The target was an AraC family transcriptional regulator from an unclassified Streptomyces, possibly a single domain of it.

Target sequence: MSKPIVVHHASSEPGRRVTCLRYGRDDFLGTAFSDHDLVVILEGAGWIDPDRIIDDPTRIEWRGGRAHLWQAT

Starting antibody Fv, with heavy (H:) and light (L:) chains each numbered sequentially: VH: QVQLVQSGAEVKKPGSSVKVSCKASGYTFTNYDIHWVRQAPGQGLEWMGVIDPEDGDTDYNQRFKGRVTITADESTSTAYMELSSLRSEDTAVYYCARAETLKLTLDYWGQGTLVTVSS VL: DIVMTQTPLSLSVTPGQPASISCRSSRSLVTEYGDTFLHWYLQKPGQSPQLLIYKVSNRFIGVPDRFSGSGSGTDFTLKISRVEAEDVGVYYCSQALELPFTFGQGTKLEIK

Backbone model:
């Protein structure tokens, strides 16, 4: 199944939550504080070539904040 | 632009099988799921199943009880839906549709394939 | 399976007048993170369905702004502010929260 990645807004807690949208639920994958953390989270969850995924707008959505920015606003 | 072109209409006998093709163009085939939806004459839309062309993973509507098989050929950018043990109530237009991955929408549809099952 | 119920099933509208279609789901379509997977499709006579509105209120590319969607939870509405001849066809609401995807029965829009 297609497994789109969502990187959520950094709110009151440090880091951005990372989820995978699957039919019927959102799966929590981890909290990332950098692009490196995001890549590690995706590798650990079984994604192939996560460096390409994090820059592909058809595979990842950056919500509420700019892509690749990790500070809370 | 994004296009899904399906194989032509089929006339089938009860108990036989049909295999409908859906050739995709205008986008990276393996980045989007392909869904199959049918519509009996004068009726609404019925979801049949889905395939992820990247790894061949599938999910099927249990209403078909294993009569549906969906496959994909990455080298030709073509998805296939095979329906076995055909019955007269399987007479319908069969559509393939691409699923947008973030919204889970069926954003582009094939032209449809009429399958008529009659004795 | 999530049951989608549309009303009315048939609608005759004078050109230039508004139209409204209701859709009700048997369960909430909202995820834990606030996404609502309710979509609207239009099937024009002799054509395949086409995506019209996604996630309640977002128009798909190329869809005129006379189409709008609203609603929440289990109750949703599609509105056409000024119906045109090209709007004839059958409108379907659909849920994409879970598999199998399910559709409303359809609402046939006609010009009178």
């Amino acid at each position: 199944m297609s497994k789109p990645i969502v990187v959520h807004h950094a709110s009151s807690e440090p880091g951005r939550r990372v989820t995978c949208l699957r039919y019927g639920r959102d799966d929590f994958l981890g909290t990332a504080f950098s692009d490196h953390d995001l890549v590690v989270i995706l590798e650990g969850a079984g994604w192939i070539d996560p460096d390409r995924i994090i820059d592909d707008p058809t595979r990842i959505e950056w919500r509420g904040g700019r892509a690749h920015l990790w500070q809370a606003t | 632009q994004v296009q899904l072109v399906q194989s032509g209409a089929e006339v089938k006998k009860p108990g036989s099988s049909v295999k409908v093709s859906c050739k995709a163009s205008g986008y990276t085939f393996t980045n989007y799921d392909i869904h199959w939806v049918r519509q009996a004459p004068g009726q609404g839309l019925e979801w049949m199943g889905v395939i992820d062309p990247e790894d061949g993973d599938t999910d099927y509507n249990q209403r078909f009880k294993g009569r549906v098989t969906i496959t994909a050929d990455e080298s030709t950018s073509t998805a296939y839906m095979e329906l076995s043990s055909l019955r007269s109530e399987d007479t319908a237009v069969y559509y393939c549709a691409r699923a947008e991955t973030l919204k889970l929408t069926l954003d582009y549809w094939g032209q449809g394939t009429l399958v008529t099952v009659s004795s | 399976d999530i049951v989608m119920t549309q009303t009315p099933l048939s609608l005759s509208v004078t050109p230039g007048q508004p139209a409204s279609i209701s859709c009700r789901s048997s369960r909430s379509l909202v995820t834990e993170y606030g996404d609502t997977f309710l979509h609207w499709y239009l099937q024009k006579p002799g054509q395949s369905p086409q995506l019209l509105i996604y996630k309640v209120s977002n128009r798909f590319i190329g869809v005129p702004d006379r189409f709008s969607g609203s609603g929440s939870g289990t109750d949703f509405t599609l509105k056409i502010s000024r119906v045109e001849a090209e709007d004839v066809g059958v409108y379907y609401c659909s849920q994409a929260l879970e598999l199998p995807f399910t559709f409303g029965q359809g609402t046939k829009l006609e010009i009178k």

All structures and outcomes here were computed by a model, and none was measured at the bench.

## Candidate 1

H:N31S + H:L102F was predicted to bind better than the starting design, which the model could not place confidently. In CDR-H3, H:Phe102 packed against target Pro4, Val6, Ile60 and Glu61, while H:Ser31 in CDR-H1 made no lasting contact. The ring plausibly suited this largely nonpolar patch, although neither replacement was tried alone. The pair became the baseline.

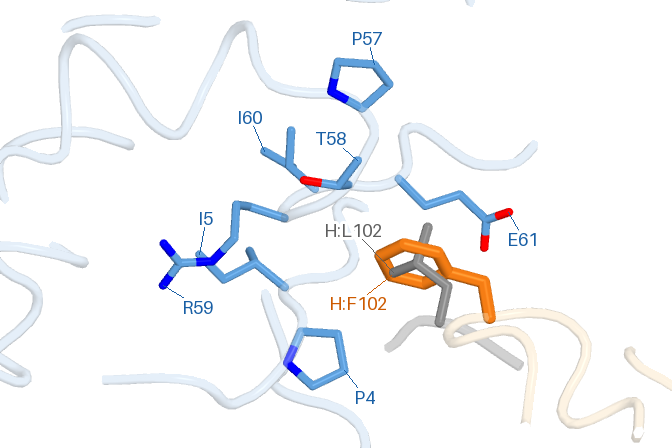
H:L102F near target Pro4, Ile60 and Glu61, with the old side chain gray, the new one orange and target residues blue. Throughout, dashed lines are the polar contacts of just the one model drawn; the text counts only contacts that most of the models share.

## Candidate 2

H:T101F + H:F102L was expected to reduce affinity. In the baseline, H:Thr101 and H:Phe102 both rested on target Pro4. Shifting the ring one position along CDR-H3 left no reliable pose, suggesting that its exact location mattered. The baseline was kept.

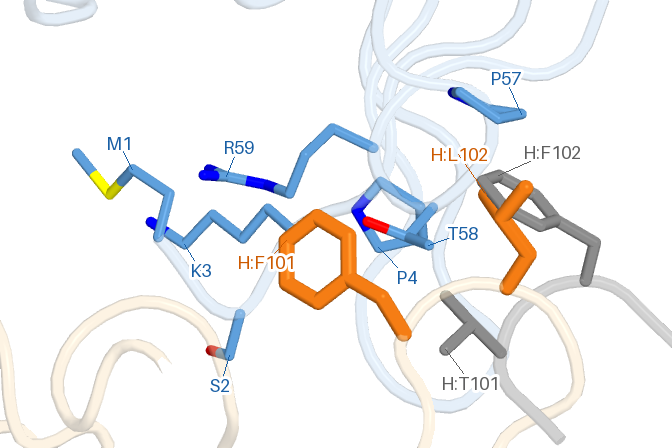
H:T101F + H:F102L near target Lys3, Pro4 and Thr58.

## Candidate 3

Predicted affinity was far lower with H:F102D + L:L99D, and the pair was dropped. H:Phe102 had covered the Pro4 patch, and L:Leu99 in CDR-L3 had packed on target Tyr23. The model now found no convincing placement. Burying carboxylates at such sites would probably be costly, especially beside target Glu61.

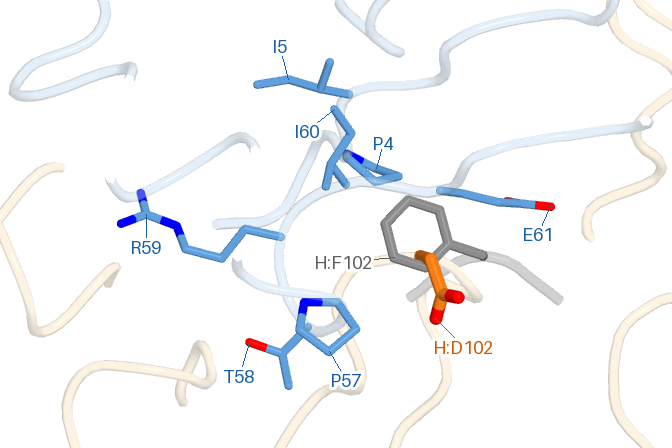
H:F102D near target Pro4, Ile60 and Glu61.

## Candidate 4

H:F102L + L:D35N was predicted to be harmful. Besides removing the CDR-H3 ring, it neutralized L:Asp35 in CDR-L1, which had formed a salt bridge with target Arg63. Either loss could have explained the uncertain pose that resulted. The baseline stood.

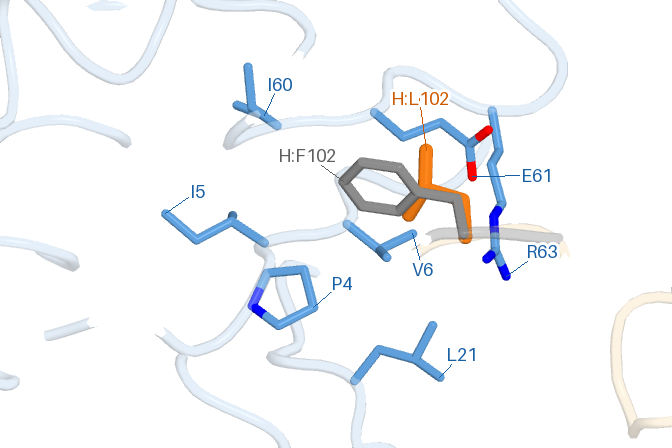
H:F102L laid onto the earlier design's pose, near target Pro4, Val6, Ile60 and Arg63.

## Candidate 5

By the model, H:D33F + H:F102Y was much less likely to bind, and it was set aside. H:Asp33 in CDR-H1 had hydrogen-bonded to and packed against target Tyr23, and phenylalanine could not supply that side-chain bond. Tyrosine at H:102 kept a ring but added a hydroxyl, perhaps awkward on a nonpolar patch. No dependable pose emerged to separate these effects.

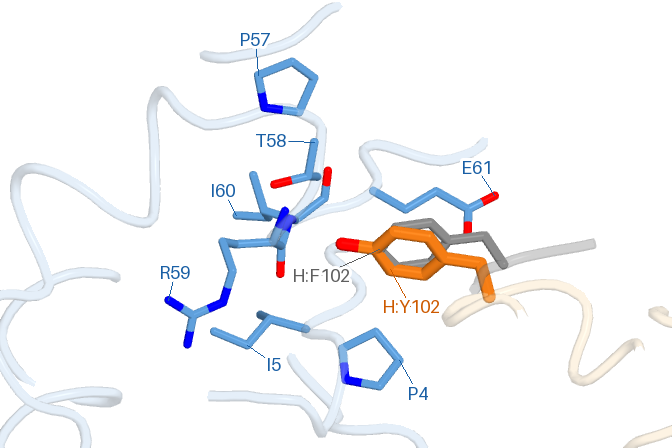
H:F102Y near target Pro4, Ile60 and Glu61.

## Candidate 6

L:Y33F + L:L99I was predicted to be harmless, with no clear gain. In CDR-L1, L:Phe33 kept the tyrosine's packing on target His8, Arg17 and Asp26 and added Thr19, so the hydroxyl seemed dispensable. L:Ile99 met target Tyr23 as leucine had, though Tyr23 lost its packing with H:Asp33 and its hydrogen bond with H:His35. The baseline was unchanged.

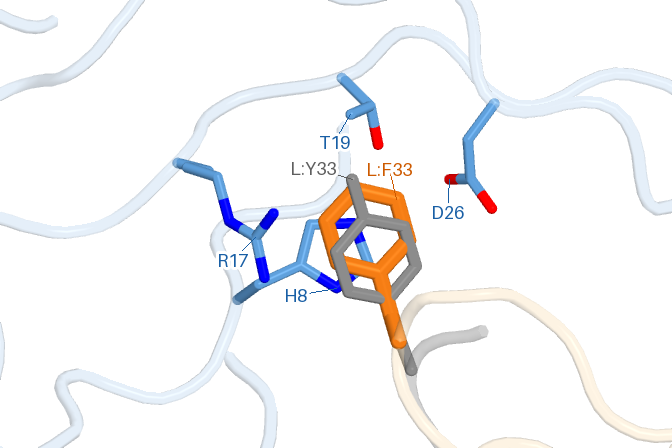
L:Y33F near target His8, Arg17, Thr19 and Asp26.

## Candidate 7

H:D57T + H:F102Y was predicted to bind worse and was not kept. Threonine removed the charge with which H:Asp57, in CDR-H2, had paired with target Arg22. Tyrosine again replaced the phenylalanine on the Pro4 patch, and again the pose was unresolved, leaving both replacements under suspicion.

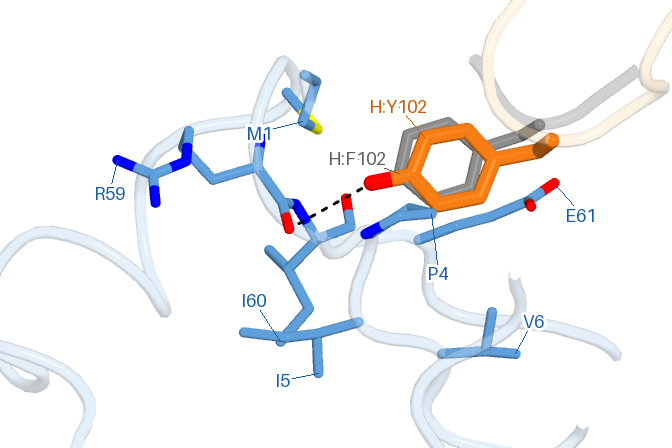
H:F102Y near target Pro4, Val6, Ile60 and Glu61.

## Candidate 8

Predicted affinity fell with H:Y32G + H:F102N, so the baseline remained. H:Tyr32 had no stable target contact, though glycine might have loosened CDR-H1. Asparagine at H:102 offered a small polar group where a broad ring had covered target Pro4, Val6 and Ile60. The model could not settle on a binding arrangement.

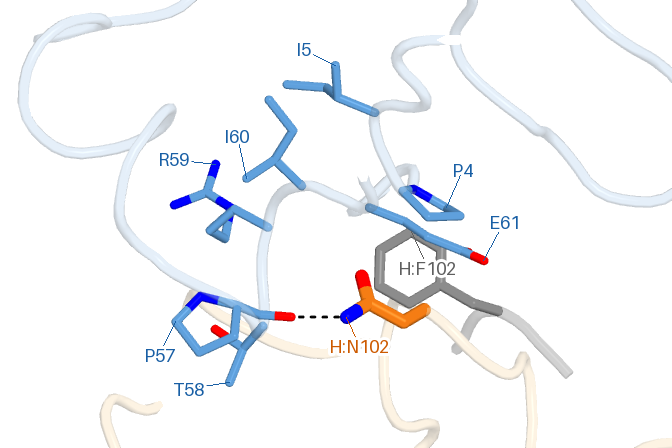
H:F102N near target Pro4, Ile60 and Glu61.

## Candidate 9

H:A99D + H:T101I was expected to reduce affinity and was discarded. In CDR-H3, H:Ala99 had only grazed target Tyr23, while H:Thr101 had packed on target Pro4. The pose became uncertain even with H:Phe102 intact. A charge beside the Tyr23 ring, or extra bulk beside Pro4, may have fitted poorly.

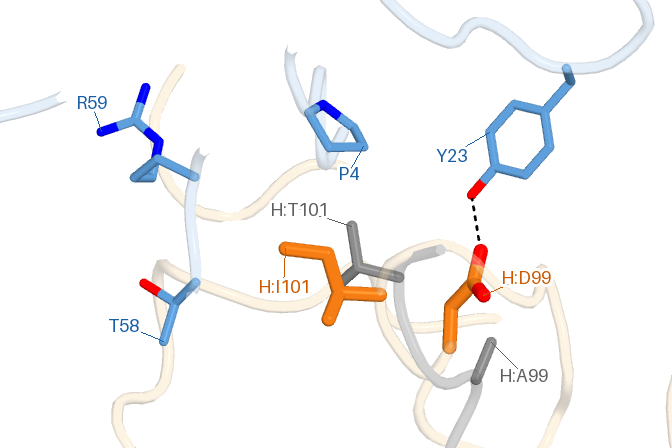
H:A99D + H:T101I near target Pro4, Tyr23, Thr58 and Arg59.

## Candidate 10

H:A99I + L:D35E was expected to enhance affinity. H:Ile99 packed on target Tyr23, which alanine had scarcely reached. L:Glu35 lay against target Arg63 but lacked the aspartate's salt bridge. Fuller nonpolar packing around Tyr23 was a plausible explanation, though the two effects were not separated. Both replacements entered the baseline.

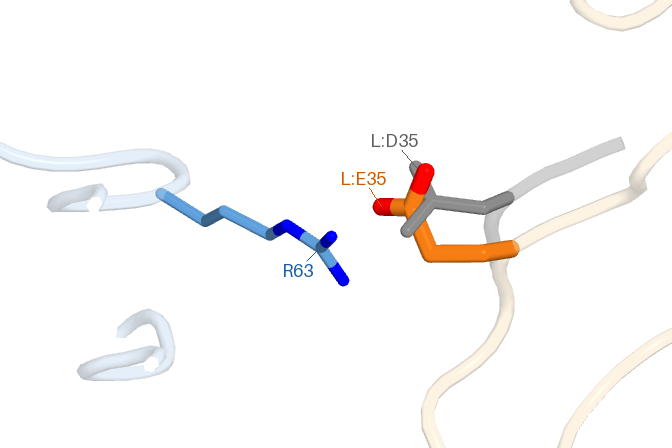
L:D35E beside target Arg63.

## Candidate 11

H:F102L + L:L97F was predicted to bind far worse, and neither replacement was retained. H:Phe102 had by now also been touching target Thr58. L:Leu97 in CDR-L3 had shared a backbone-to-backbone hydrogen bond with target Gly24. Phenylalanine could in principle make that bond too, so any harm there was presumably indirect, but no trustworthy pose remained to check.

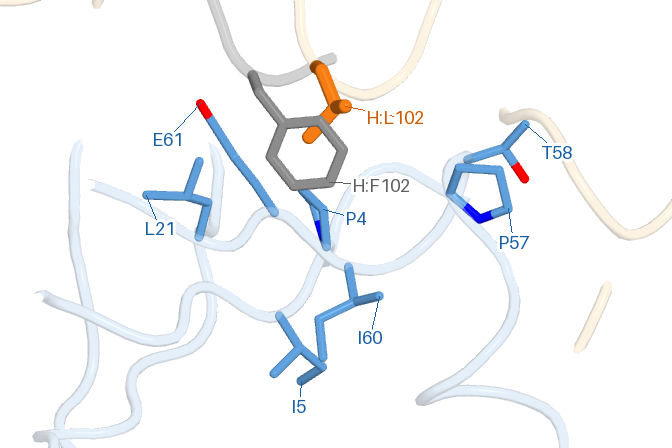
H:F102L near target Pro4, Leu21, Thr58 and Ile60.

## Candidate 12

The model rated H:F102L + H:L104S much less likely to bind. These CDR-H3 replacements shrank the side chains on both the Pro4 patch and target Tyr23, where H:Leu104 had packed. No clear pose survived, possibly because both contacts were weakened at once. The baseline held.

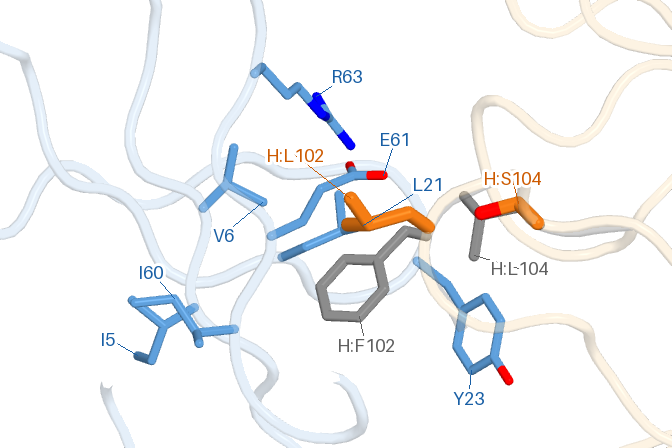
H:F102L + H:L104S laid onto the earlier design's pose, near target Val6, Leu21, Tyr23 and Ile60.

## Candidate 13

Predicted affinity was lower for L:Y33L + L:L99I, which was rejected. L:Leu33 still touched target His8, Arg17, Thr19 and Asp26, and L:Ile99 still met Tyr23. Elsewhere, H:Phe102 gained target Leu21, but packing was lost between H:Asp33 and Tyr23 and between L:Glu35 and Arg63. L:Lys55 also came near the like-charged Arg63. The contrast with candidate 6 hinted that L:33 preferred a ring, although the baselines differed.

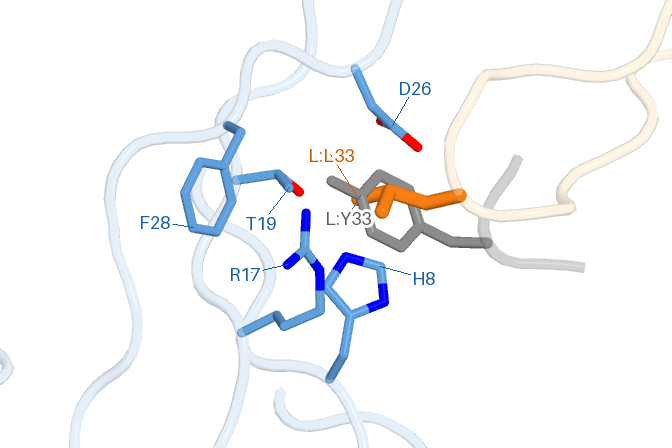
L:Y33L near target His8, Arg17, Thr19 and Asp26.

## Candidate 14

H:S31L + H:F102L was predicted to be harmful and was not carried forward. H:Ser31 had only brushed target Thr58, so little contact was at stake there. Loss of the H:Phe102 ring seemed the likelier reason that the model could not position the antibody, though crowding by H:Leu31 was not excluded.

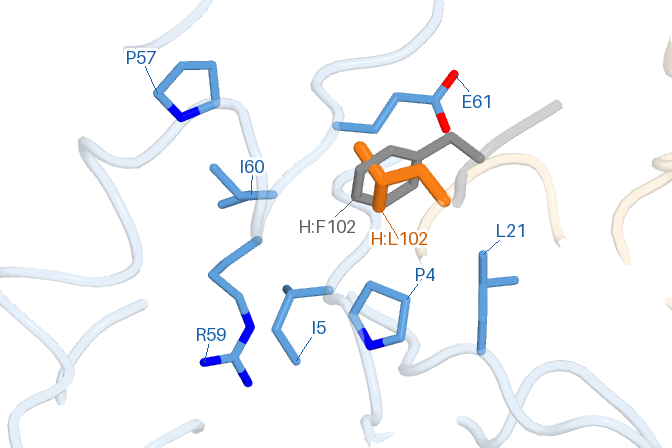
H:F102L near target Pro4, Leu21, Ile60 and Glu61.

## Candidate 15

H:L104N + L:A96W was predicted to bind far better and became the baseline. H:Asn104 packed on target Gly24, whereas leucine had packed on Tyr23. In CDR-L3, L:Trp96 made no persistent target contact, like the alanine before it. Tyr23 lost its hydrogen bond to H:Asp33 and its contacts with H:His35, but gained backbone hydrogen bonds with H:Asp52 and H:Asp57 and packing with H:Asp52. This suggested a resettling toward CDR-H2, though the contacts did not reveal which replacement drove it.

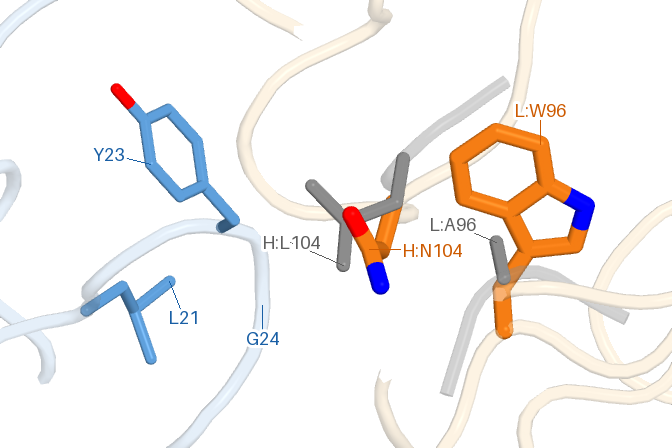
H:L104N + L:A96W near target Leu21, Tyr23 and Gly24.

## The resulting design

Candidate 15 was the best overall, with a confidently modelled interface and far higher predicted affinity than the start. It carried H:N31S + H:A99I + H:L102F + H:L104N + L:D35E + L:A96W.

Final sequence: VH: QVQLVQSGAEVKKPGSSVKVSCKASGYTFTSYDIHWVRQAPGQGLEWMGVIDPEDGDTDYNQRFKGRVTITADESTSTAYMELSSLRSEDTAVYYCARIETFKNTLDYWGQGTLVTVSS VL: DIVMTQTPLSLSVTPGQPASISCRSSRSLVTEYGETFLHWYLQKPGQSPQLLIYKVSNRFIGVPDRFSGSGSGTDFTLKISRVEAEDVGVYYCSQWLELPFTFGQGTKLEIK

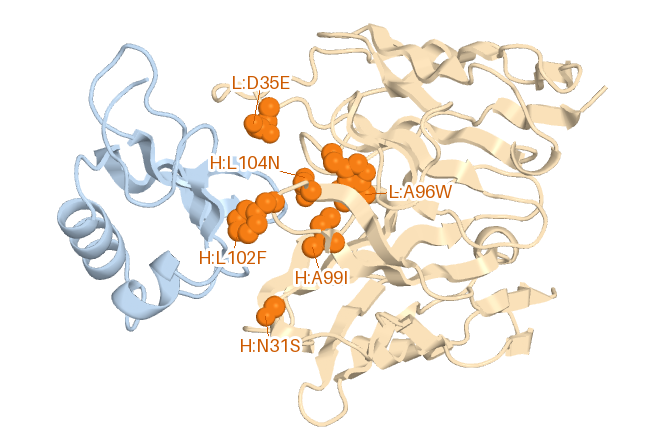
The final complex, with the target pale blue, the binder pale orange and side chains that differ from the start as orange spheres.

## What the predictions favored

The predictions favored phenylalanine at H:102, covering target Pro4, Val6, Leu21, Ile60 and Glu61 and making a backbone hydrogen bond with Arg63, with H:Thr101 alongside on Pro4. Every candidate that put leucine, tyrosine, asparagine or aspartate in its place was predicted to bind worse, although each carried a second replacement.

Target Tyr23 was the other focus, packed by H:Asp33, H:Val50, H:Asp52, H:Asp57 and H:Asp59 and hydrogen-bonded by H:Asp52, H:Asp57 and H:Thr58. Acidic CDR-H2 side chains suited the basic residues nearby: H:Asp52, H:Asp55 and H:Asp57 formed salt bridges with target Lys3, and H:Asp57 and H:Asp59 with Arg22. On the light chain, the model favored an aromatic ring at L:33, against target His8, Arg17, Thr19 and Asp26, and an acidic residue at L:35, beside Arg63.

H:Ile99, H:Asn104 and L:Trp96 were favored only as members of pairs. With the same caveat, the predictions argued against aspartate at H:99 or L:99, bulkier side chains at H:101, and removing the acids at H:33, H:57 or L:35.